Side-chain changes in a minibinder for a NUDIX domain-containing protein

The target is a NUDIX domain-containing protein from Gammaproteobacteria; the sequence used may cover only one domain. Its binding site combines strand residues, helix residues and several loops, and offers both nonpolar and charged surfaces to a 63-residue minibinder. All structures and effects described here are model-based predictions, untested by experiment.

Target sequence: MNKACPLVIRKNNEQYEFLAFEHPLAGNQIVKGTIESGESLEAACERELFEESGLVGKVVSDLGCWDAKFEGQVWGFCEIELDSTPAERWEHSCLDDNGHTFRFYWQALDSQLDENWHPLFKGAIEYVKSAITNTGTRLVNSRVL

Starting binder sequence: FFSLKRAKEAVKKFIKEHPELAKNFTEEELLDKLWLYLADDDVKANNLEEALIELMEKEAKKQ

Structure prediction before any mutation:
């Protein structure tokens, strides 16, 4: 396991949504980062979430791992509970990614992902849907308006 | 602002401008390699043309 994927899932108007972002050169993605030497999956998830999105949260569930079948990558997924409710959209400049500005938004979990999602990330989201169903684990960051 | 159309256009331009670098790859193969390279954690490129050049240098070292 060499990639950490912190997942932020919320229930909004009876629909589940996950946190996604638009990369200016690469399209729509979820937060993902390399696990550092000696770092746990949980720590990497919390660190990468902060670095890439500016959000602070804690791992509350391990969703297992997925063999991406790409360059030896095995992606570990953790569900995150946020410390506070974020905006509906925001931008974050990721210093580790040459200062590119990521545009964050909420993607419906049941939506068909459009052509600006690489098939690798579409596969990752299909794994996530399966992992949530199989584990019966459901943590949702509630939004109160 | 990313779009798949812009990525395809950049690949077509790259093949036209750098045929010796691109000769071992189809347009579809280059697009897939480019897009995966850009989606990885440590993108250093500022634009699609720089990313393609970096990618081709990386591929040449594998040879």
């Amino acid at each position: 396991m060499n990639k950490a994927c912190p997942l932020v899932i919320r229930k909004n108007n009876e629909q589940y949504e996950f946190l996604a972002f638009e990369h200016p050169l690469a399209g729509n993605q979820i937060v993902k980062g390399t696990i550092e030497s000696g770092e746990s999956l949980e720590a990497a998830c919390e660190r990468e979430l902060f670095e890439e999105s500016g959000l602070v949260g804690k791992v509350v569930s391990d969703l297992g791992c997925w063999d991406a079948k790409f360059e030896g990558q095995v992606w570990g997924f953790c569900e995150i509970e946020l410390d506070s409710t974020p905006a509906e959209r925001w931008e974050h400049s990721c210093l580790d990614d040459n200062g590119h500005t990521f545009r964050f938004y909420w993607q419906a979990l049941d939506s068909q992902l459009d052509e600006n999602w690489h098939p690798l990330f579409k596969g990752a989201i299909e794994y996530v849907k399966s992992a949530i169903t199989n584990t019966g684990t459901r943590l949702v960051n509630s939004r109160v308006l | 602002f990313f779009s798949l159309k812009r990525a395809k256009e950049a690949v077509k331009k790259f093949i036209k401008e750098h045929p010796e670098l691109a000769k071992n790859f189809t347009e579809e193969e280059l697009l897939d390699k480019l897009w995966l390279y850009l989606a990885d954690d440590d993108v250093k490129a500022n634009n699609l043309e720089e990313a393609l050049i970096e990618l081709m240098e990386k591929e040449a070292k594998k040879q």

In the starting complex, binder F2, W35 and L38 gather around target L25 and A26, with F2 and W35 also reaching target N116. Binder L36 lies against target F70, H118 and L120. In the following binder loop, D40 and D41 form salt bridges with target K3, while residues 44 to 46 hydrogen-bond to target N98 and H100. Each variant is built from, and compared with, the best design so far, called the reference.

F2->V + W35->Q is predicted to be unfavorable for binding. Binder F2 covers target L25, A26, G27 and N116 and makes a backbone hydrogen bond with target P24, whereas valine only grazes N116. Binder W35 hydrogen-bonds to the backbone of target A26 and rests against target N116, W117 and H118; glutamine retains only H118. Removing both aromatic rings probably leaves this surface poorly covered, although their contributions cannot be separated here.

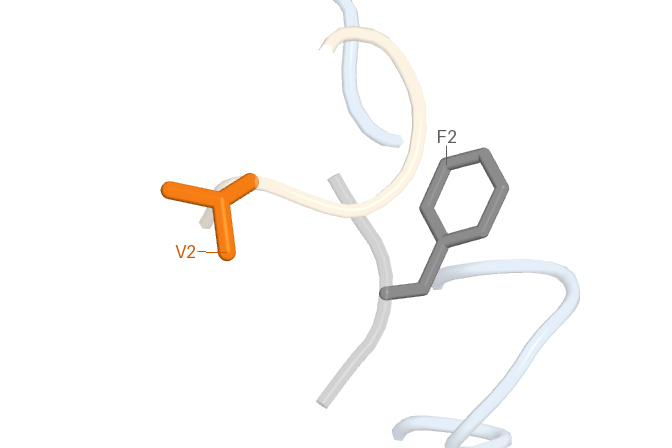
F2->V, with the old binder laid onto the new pose and no target residue near enough to draw; close-ups show old side chains in gray, new ones in orange and target residues in blue. Here and below, any dashes link polar atoms that lie close in one sampled model; the description keeps to bonds found in a majority of the models.

Variant F1->L + F2->N has lower predicted affinity than the reference. Binder L1 keeps only a trace of the phenylalanine's contact with target E22, and the small, polar N2 finds no lasting partner. Binder W35 also loses target W117. The lost packing at position 2 is a plausible cause, though not an isolated one.

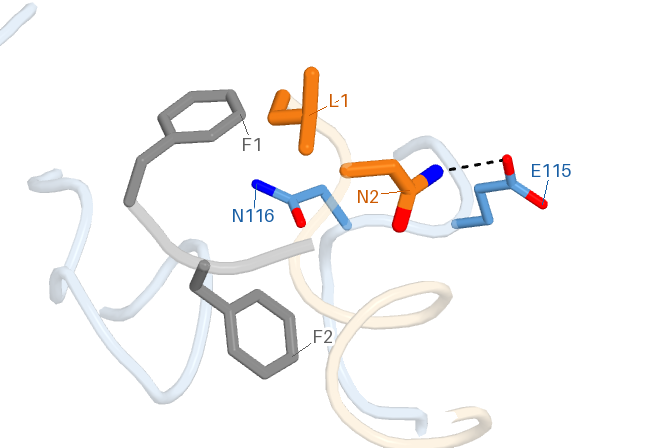
F1->L + F2->N near target E115 and N116, with the old binder laid onto the new pose.

For F1->L + L4->R, predicted affinity is down. Binder residue 1 moves from target E22 to R103, and R4 loses the backbone hydrogen bond that L4 makes to target N116. Binder F2 and W35 also lose N116, although W35 gains target P119. A backbone bond needs no particular side chain, so its loss suggests that the binder's N-terminal region has shifted.

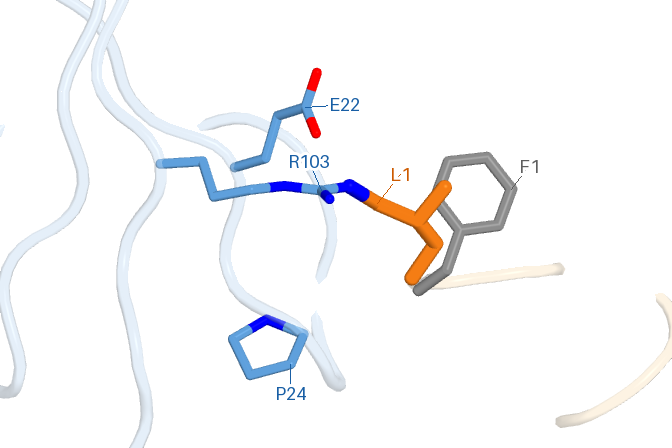
F1->L with target E22, P24 and R103.

The model estimates that N46->K leaves binding about the same. The binder's asparagine hydrogen-bonds to target N98, while the longer lysine lies against that residue. Elsewhere, binder D42 gains a salt bridge with target K3, and binder K44 meets target D96. The hydrogen bond appears replaceable, and the reference stays unchanged.

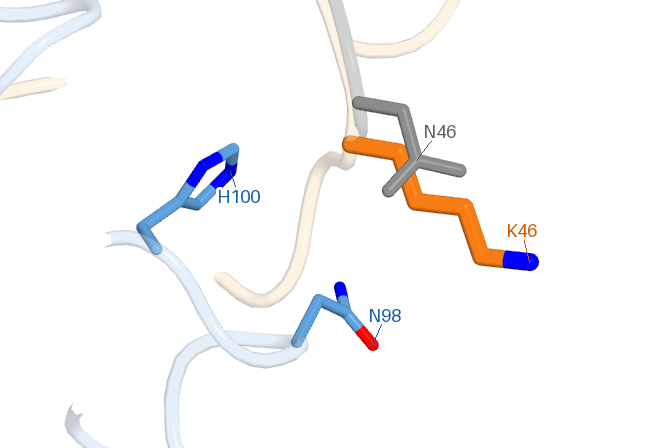
N46->K with target N98 and H100.

F1->Y + L36->V has an unfavorable predicted effect. Binder Y1 extends its reach from target E22 to H23, P24 and R103, and hydrogen-bonds to the backbone of target T101. The shorter binder V36 keeps target F70 and H118 but no longer reaches L120, and binder F2 loses target N116. Either change could be responsible; the tyrosine's added contacts are not enough to improve the pair.

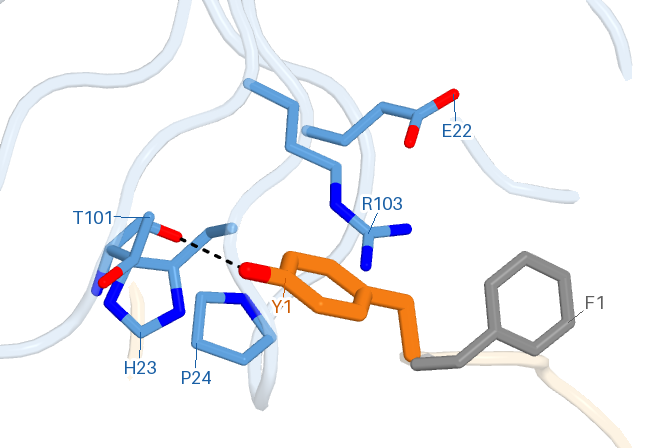
F1->Y with target E22, H23, P24, T101 and R103.

Variant W35->F shows decreased predicted affinity relative to the reference, and its placement on the target is uncertain. Phenylalanine is smaller than tryptophan and lacks the ring NH that can donate a hydrogen bond to the backbone of target A26. Aromatic character alone seems insufficient at this binder position, but no reliable new contacts are available to show why.

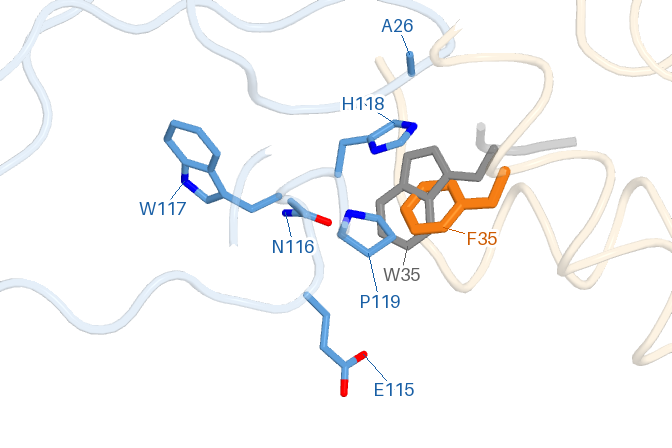
W35->F with target A26, N116, W117 and H118.

With D41->G, predicted affinity is essentially flat. Glycine gives up the binder aspartate's salt bridge with target K3, its packing against G33 and its hydrogen bonds to T34. Neighboring binder D40, however, gains a backbone hydrogen bond to target K32, a hydrogen bond to Q73 and contact with F70. A more flexible loop may compensate by rearranging. The change is not kept.

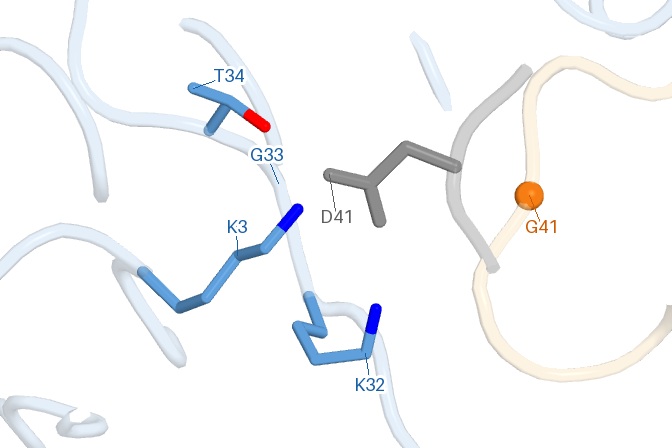
D41->G with target K3, K32, G33 and T34.

The model estimates that F2->Y + L38->Q greatly diminishes binding, and it cannot place the variant reliably. In the reference, both binder residues lie against target L25 and A26. A hydroxyl on the ring and an amide in place of leucine could each be costly to bury against these nonpolar residues.

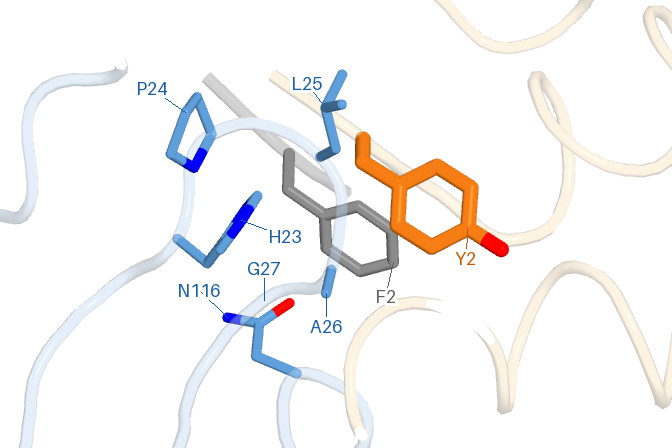
F2->Y with target P24, L25, A26, G27 and N116.

F2->L is predicted to be strongly unfavorable, again with no dependable bound arrangement. This variant isolates binder position 2. Leucine remains hydrophobic, so the loss suggests that the size and flat shape of phenylalanine matter for spanning target L25, A26, G27 and N116. That reading also fits the variants containing valine, asparagine or tyrosine here, if tyrosine's hydroxyl is poorly accommodated.

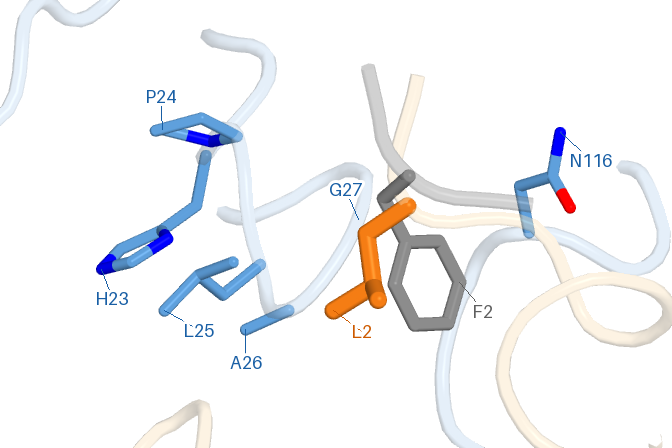
F2->L with target P24, L25, A26, G27 and N116, the variant laid onto the earlier design's pose.

Variant W35->V + N46->T roughly matches the reference in predicted affinity. Binder V35 keeps target A26 and H118 but loses the tryptophan's hydrogen bond and its contacts with target N116 and W117. Binder T46 gives up the bond to target N98 and only brushes L25, while the backbone of binder L38 gains a bond to target H23. Tryptophan is thus not indispensable in every setting, though the contacts do not explain why this pair is tolerated when phenylalanine alone is not. Neither change is kept.

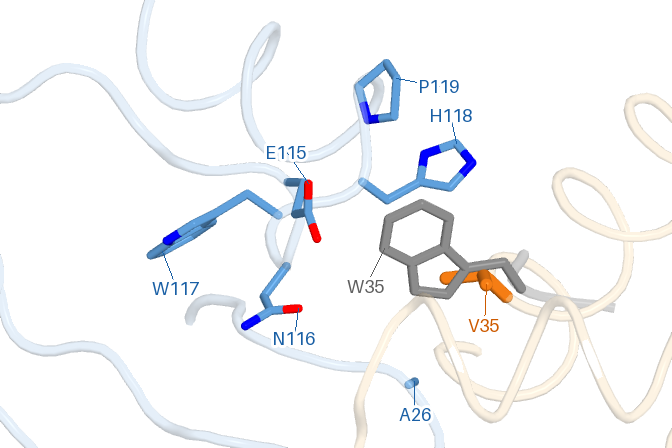
W35->V with target A26, N116, W117 and H118.

For L36->S + D41->L, predicted affinity is sharply down, and the binder's position is unresolved. Serine offers little nonpolar surface to target F70, H118 and L120, while leucine replaces a charge beside target K3 with a bulky hydrophobic group. Since glycine is tolerated at binder position 41, the missing charge alone is an unlikely explanation.

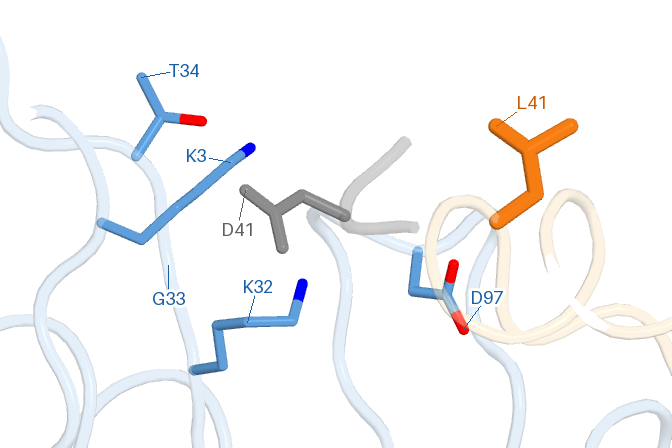
D41->L with target K3, K32, G33 and T34, the variant laid onto the earlier design's pose.

The model estimates that L4->M + D32->N diminishes binding, with no trustworthy placement of the binder. In the reference, binder L4 bonds to target N116 through its backbone, and binder D32 has no persistent target contact. These contacts do not explain the loss.

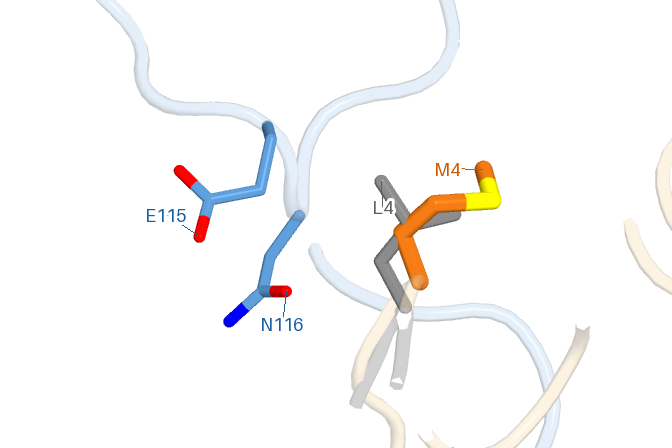
L4->M with target E115 and N116.

A45->V + N46->K is predicted to be favorable and becomes the new reference. Binder V45 keeps the backbone hydrogen bond to target H100 and adds one to N98, against which binder K46 now lies. Binder K44 loses its own bond to N98, and binder D41 trades a hydrogen bond to target T34 for packing against K3 and K32. Because N46->K alone has little effect, the gain probably depends on valine, alone or together with lysine. Its branched side chain may favor an extended backbone suited to these bonds.

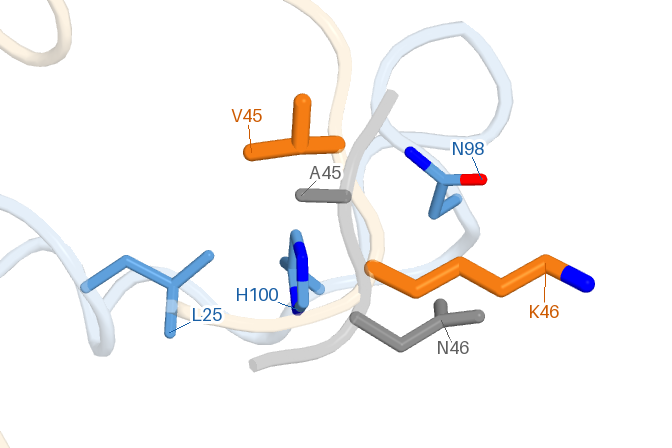
A45->V + N46->K with target L25, N98 and H100.

Variant D41->S has decreased predicted affinity relative to this reference. Binder D41 now forms salt bridges with target K3 and K32, whereas neutral serine only skims target K32, G33 and E52. Binder V45 and K46 also lose their contacts with target N98. Aspartate may help hold the loop in this arrangement; the earlier tolerance of glycine could reflect its flexibility or the different reference.

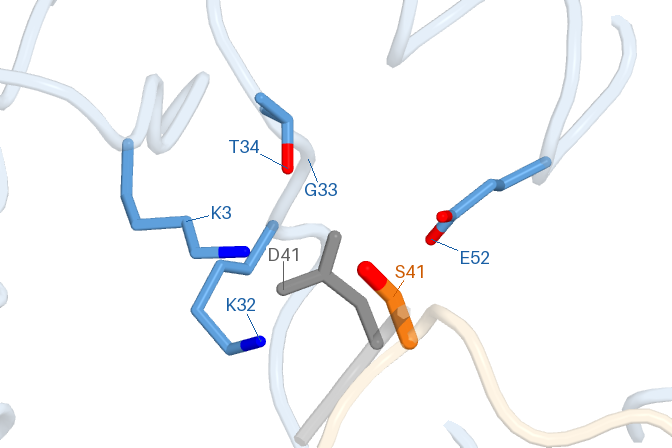
D41->S with target K3, K32, G33, T34 and E52.

With A7->M + L48->Y, predicted affinity is up, and both changes are carried forward. Binder Y48 preserves the leucine's packing against target L25 and adds a hydrogen bond to its backbone. Binder M7 lightly touches the same residue, where alanine has no lasting contact. Binder F2 also exchanges its backbone bond with target P24 for one with E22. Tyrosine's combination of a ring and a hydroxyl is an attractive explanation, but methionine may contribute.

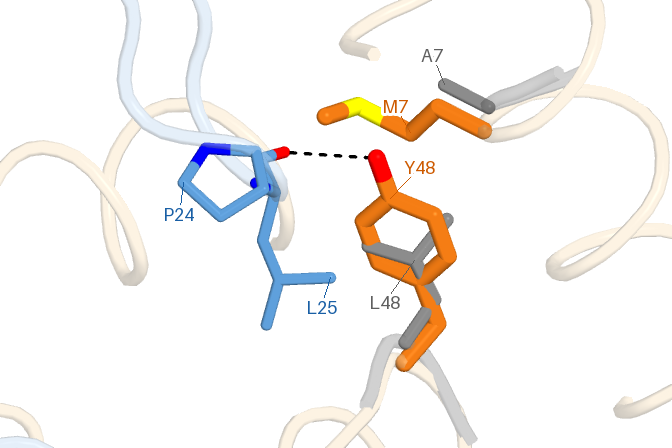
A7->M + L48->Y with target P24 and L25.

The model estimates that K46->L + Y48->V diminishes binding. Binder position 46 makes only glancing contact with target L25, N98 and H100 in either form. Binder V48 loses the hydrogen bond to target L25 and most of the packing against it. This supports a role for tyrosine, although the accompanying change prevents a firm assignment.

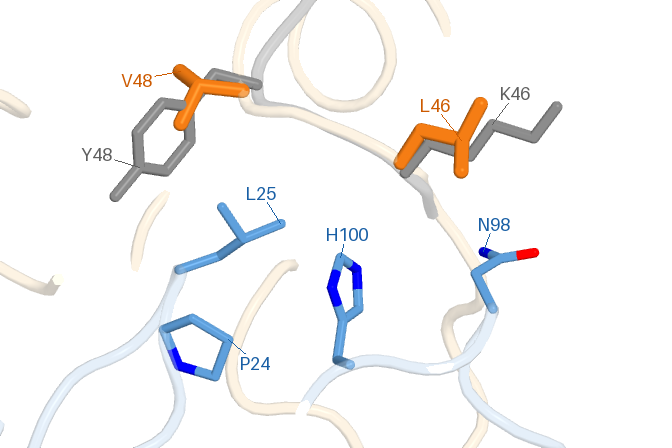
K46->L + Y48->V with target P24, L25, N98 and H100.

A51->G has a favorable predicted effect and enters the reference. Neither residue makes lasting contact with the target from this position in the binder's fourth helix. Elsewhere, binder D32 gains a hydrogen bond to target H118, binder L36 reaches target L120, and binder A39 meets target F121, while binder V45 loses its bond to target N98. Removing a methyl group may let the helices settle differently, but the contacts do not establish a mechanism.

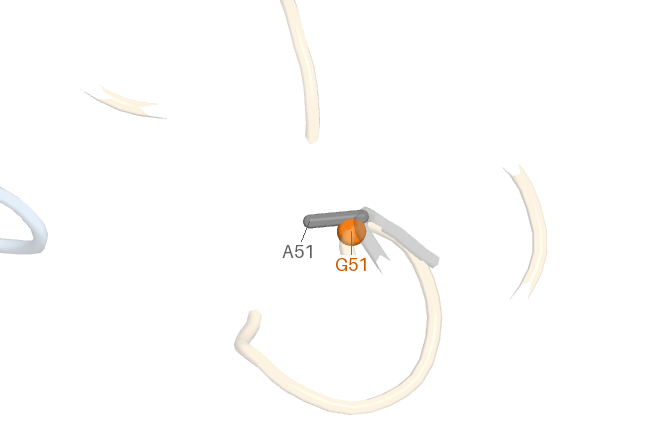
A51->G, with no target residue near enough to draw.

Variant L36->E is about level with the reference in predicted affinity and is not kept. Binder E36 still lies against target F70 and H118, presumably through its methylene groups, but loses L120. The new contacts of binder D32 and A39 disappear, while binder K44 and V45 gain hydrogen bonds to target D96 and N98, respectively. These may offset the losses, and position 36 evidently need not be strictly hydrophobic.

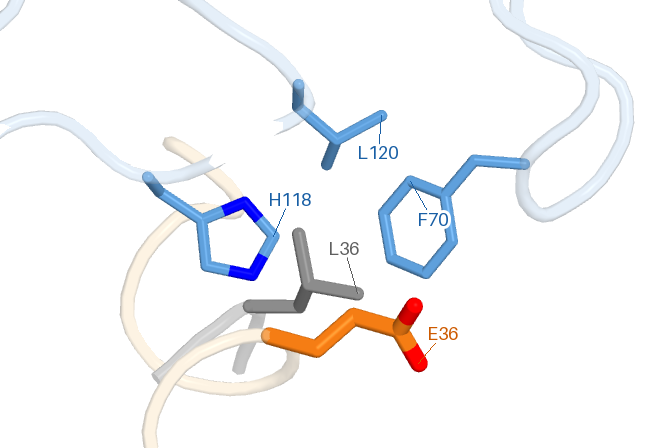
L36->E with target F70, H118 and L120.

The best design overall carries A7->M + A45->V + N46->K + L48->Y + A51->G. Its predicted binding is far better than that of the starting design, and its interface is modelled with confidence.

Final binder sequence: FFSLKRMKEAVKKFIKEHPELAKNFTEEELLDKLWLYLADDDVKVKNYEEGLIELMEKEAKKQ

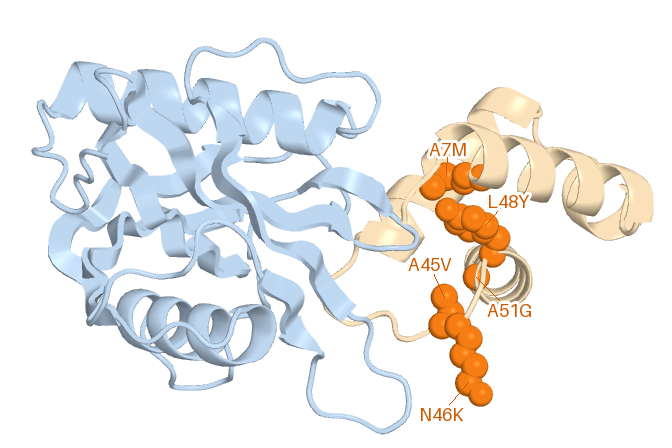
The whole final complex, with the target in pale blue, the binder in pale orange and side chains that differ from the start as orange spheres.

The predictions favor a binder that covers target P24 to G27 and N116 with phenylalanine at position 2; every variant replacing it fares worse. They favor tryptophan at binder position 35, bridging target A26 and N116 to H118, although valine is tolerated in one pairing. Binder position 36 suits a side chain long enough to lie across target F70 and H118, such as leucine or glutamate. Target L25 is well served by tyrosine at binder position 48, accompanied by M7 and L38. In the binder loop, the predictions favor aspartate at 41, facing target K3 and K32, and V45 with K46 beside target N98 and H100. Glycine is favored at binder position 51, away from direct contact. The choices to avoid are other side chains at 2, phenylalanine at 35 and serine at 41, along with, less certainly, short side chains at 36 or 48 and a polar one at 38.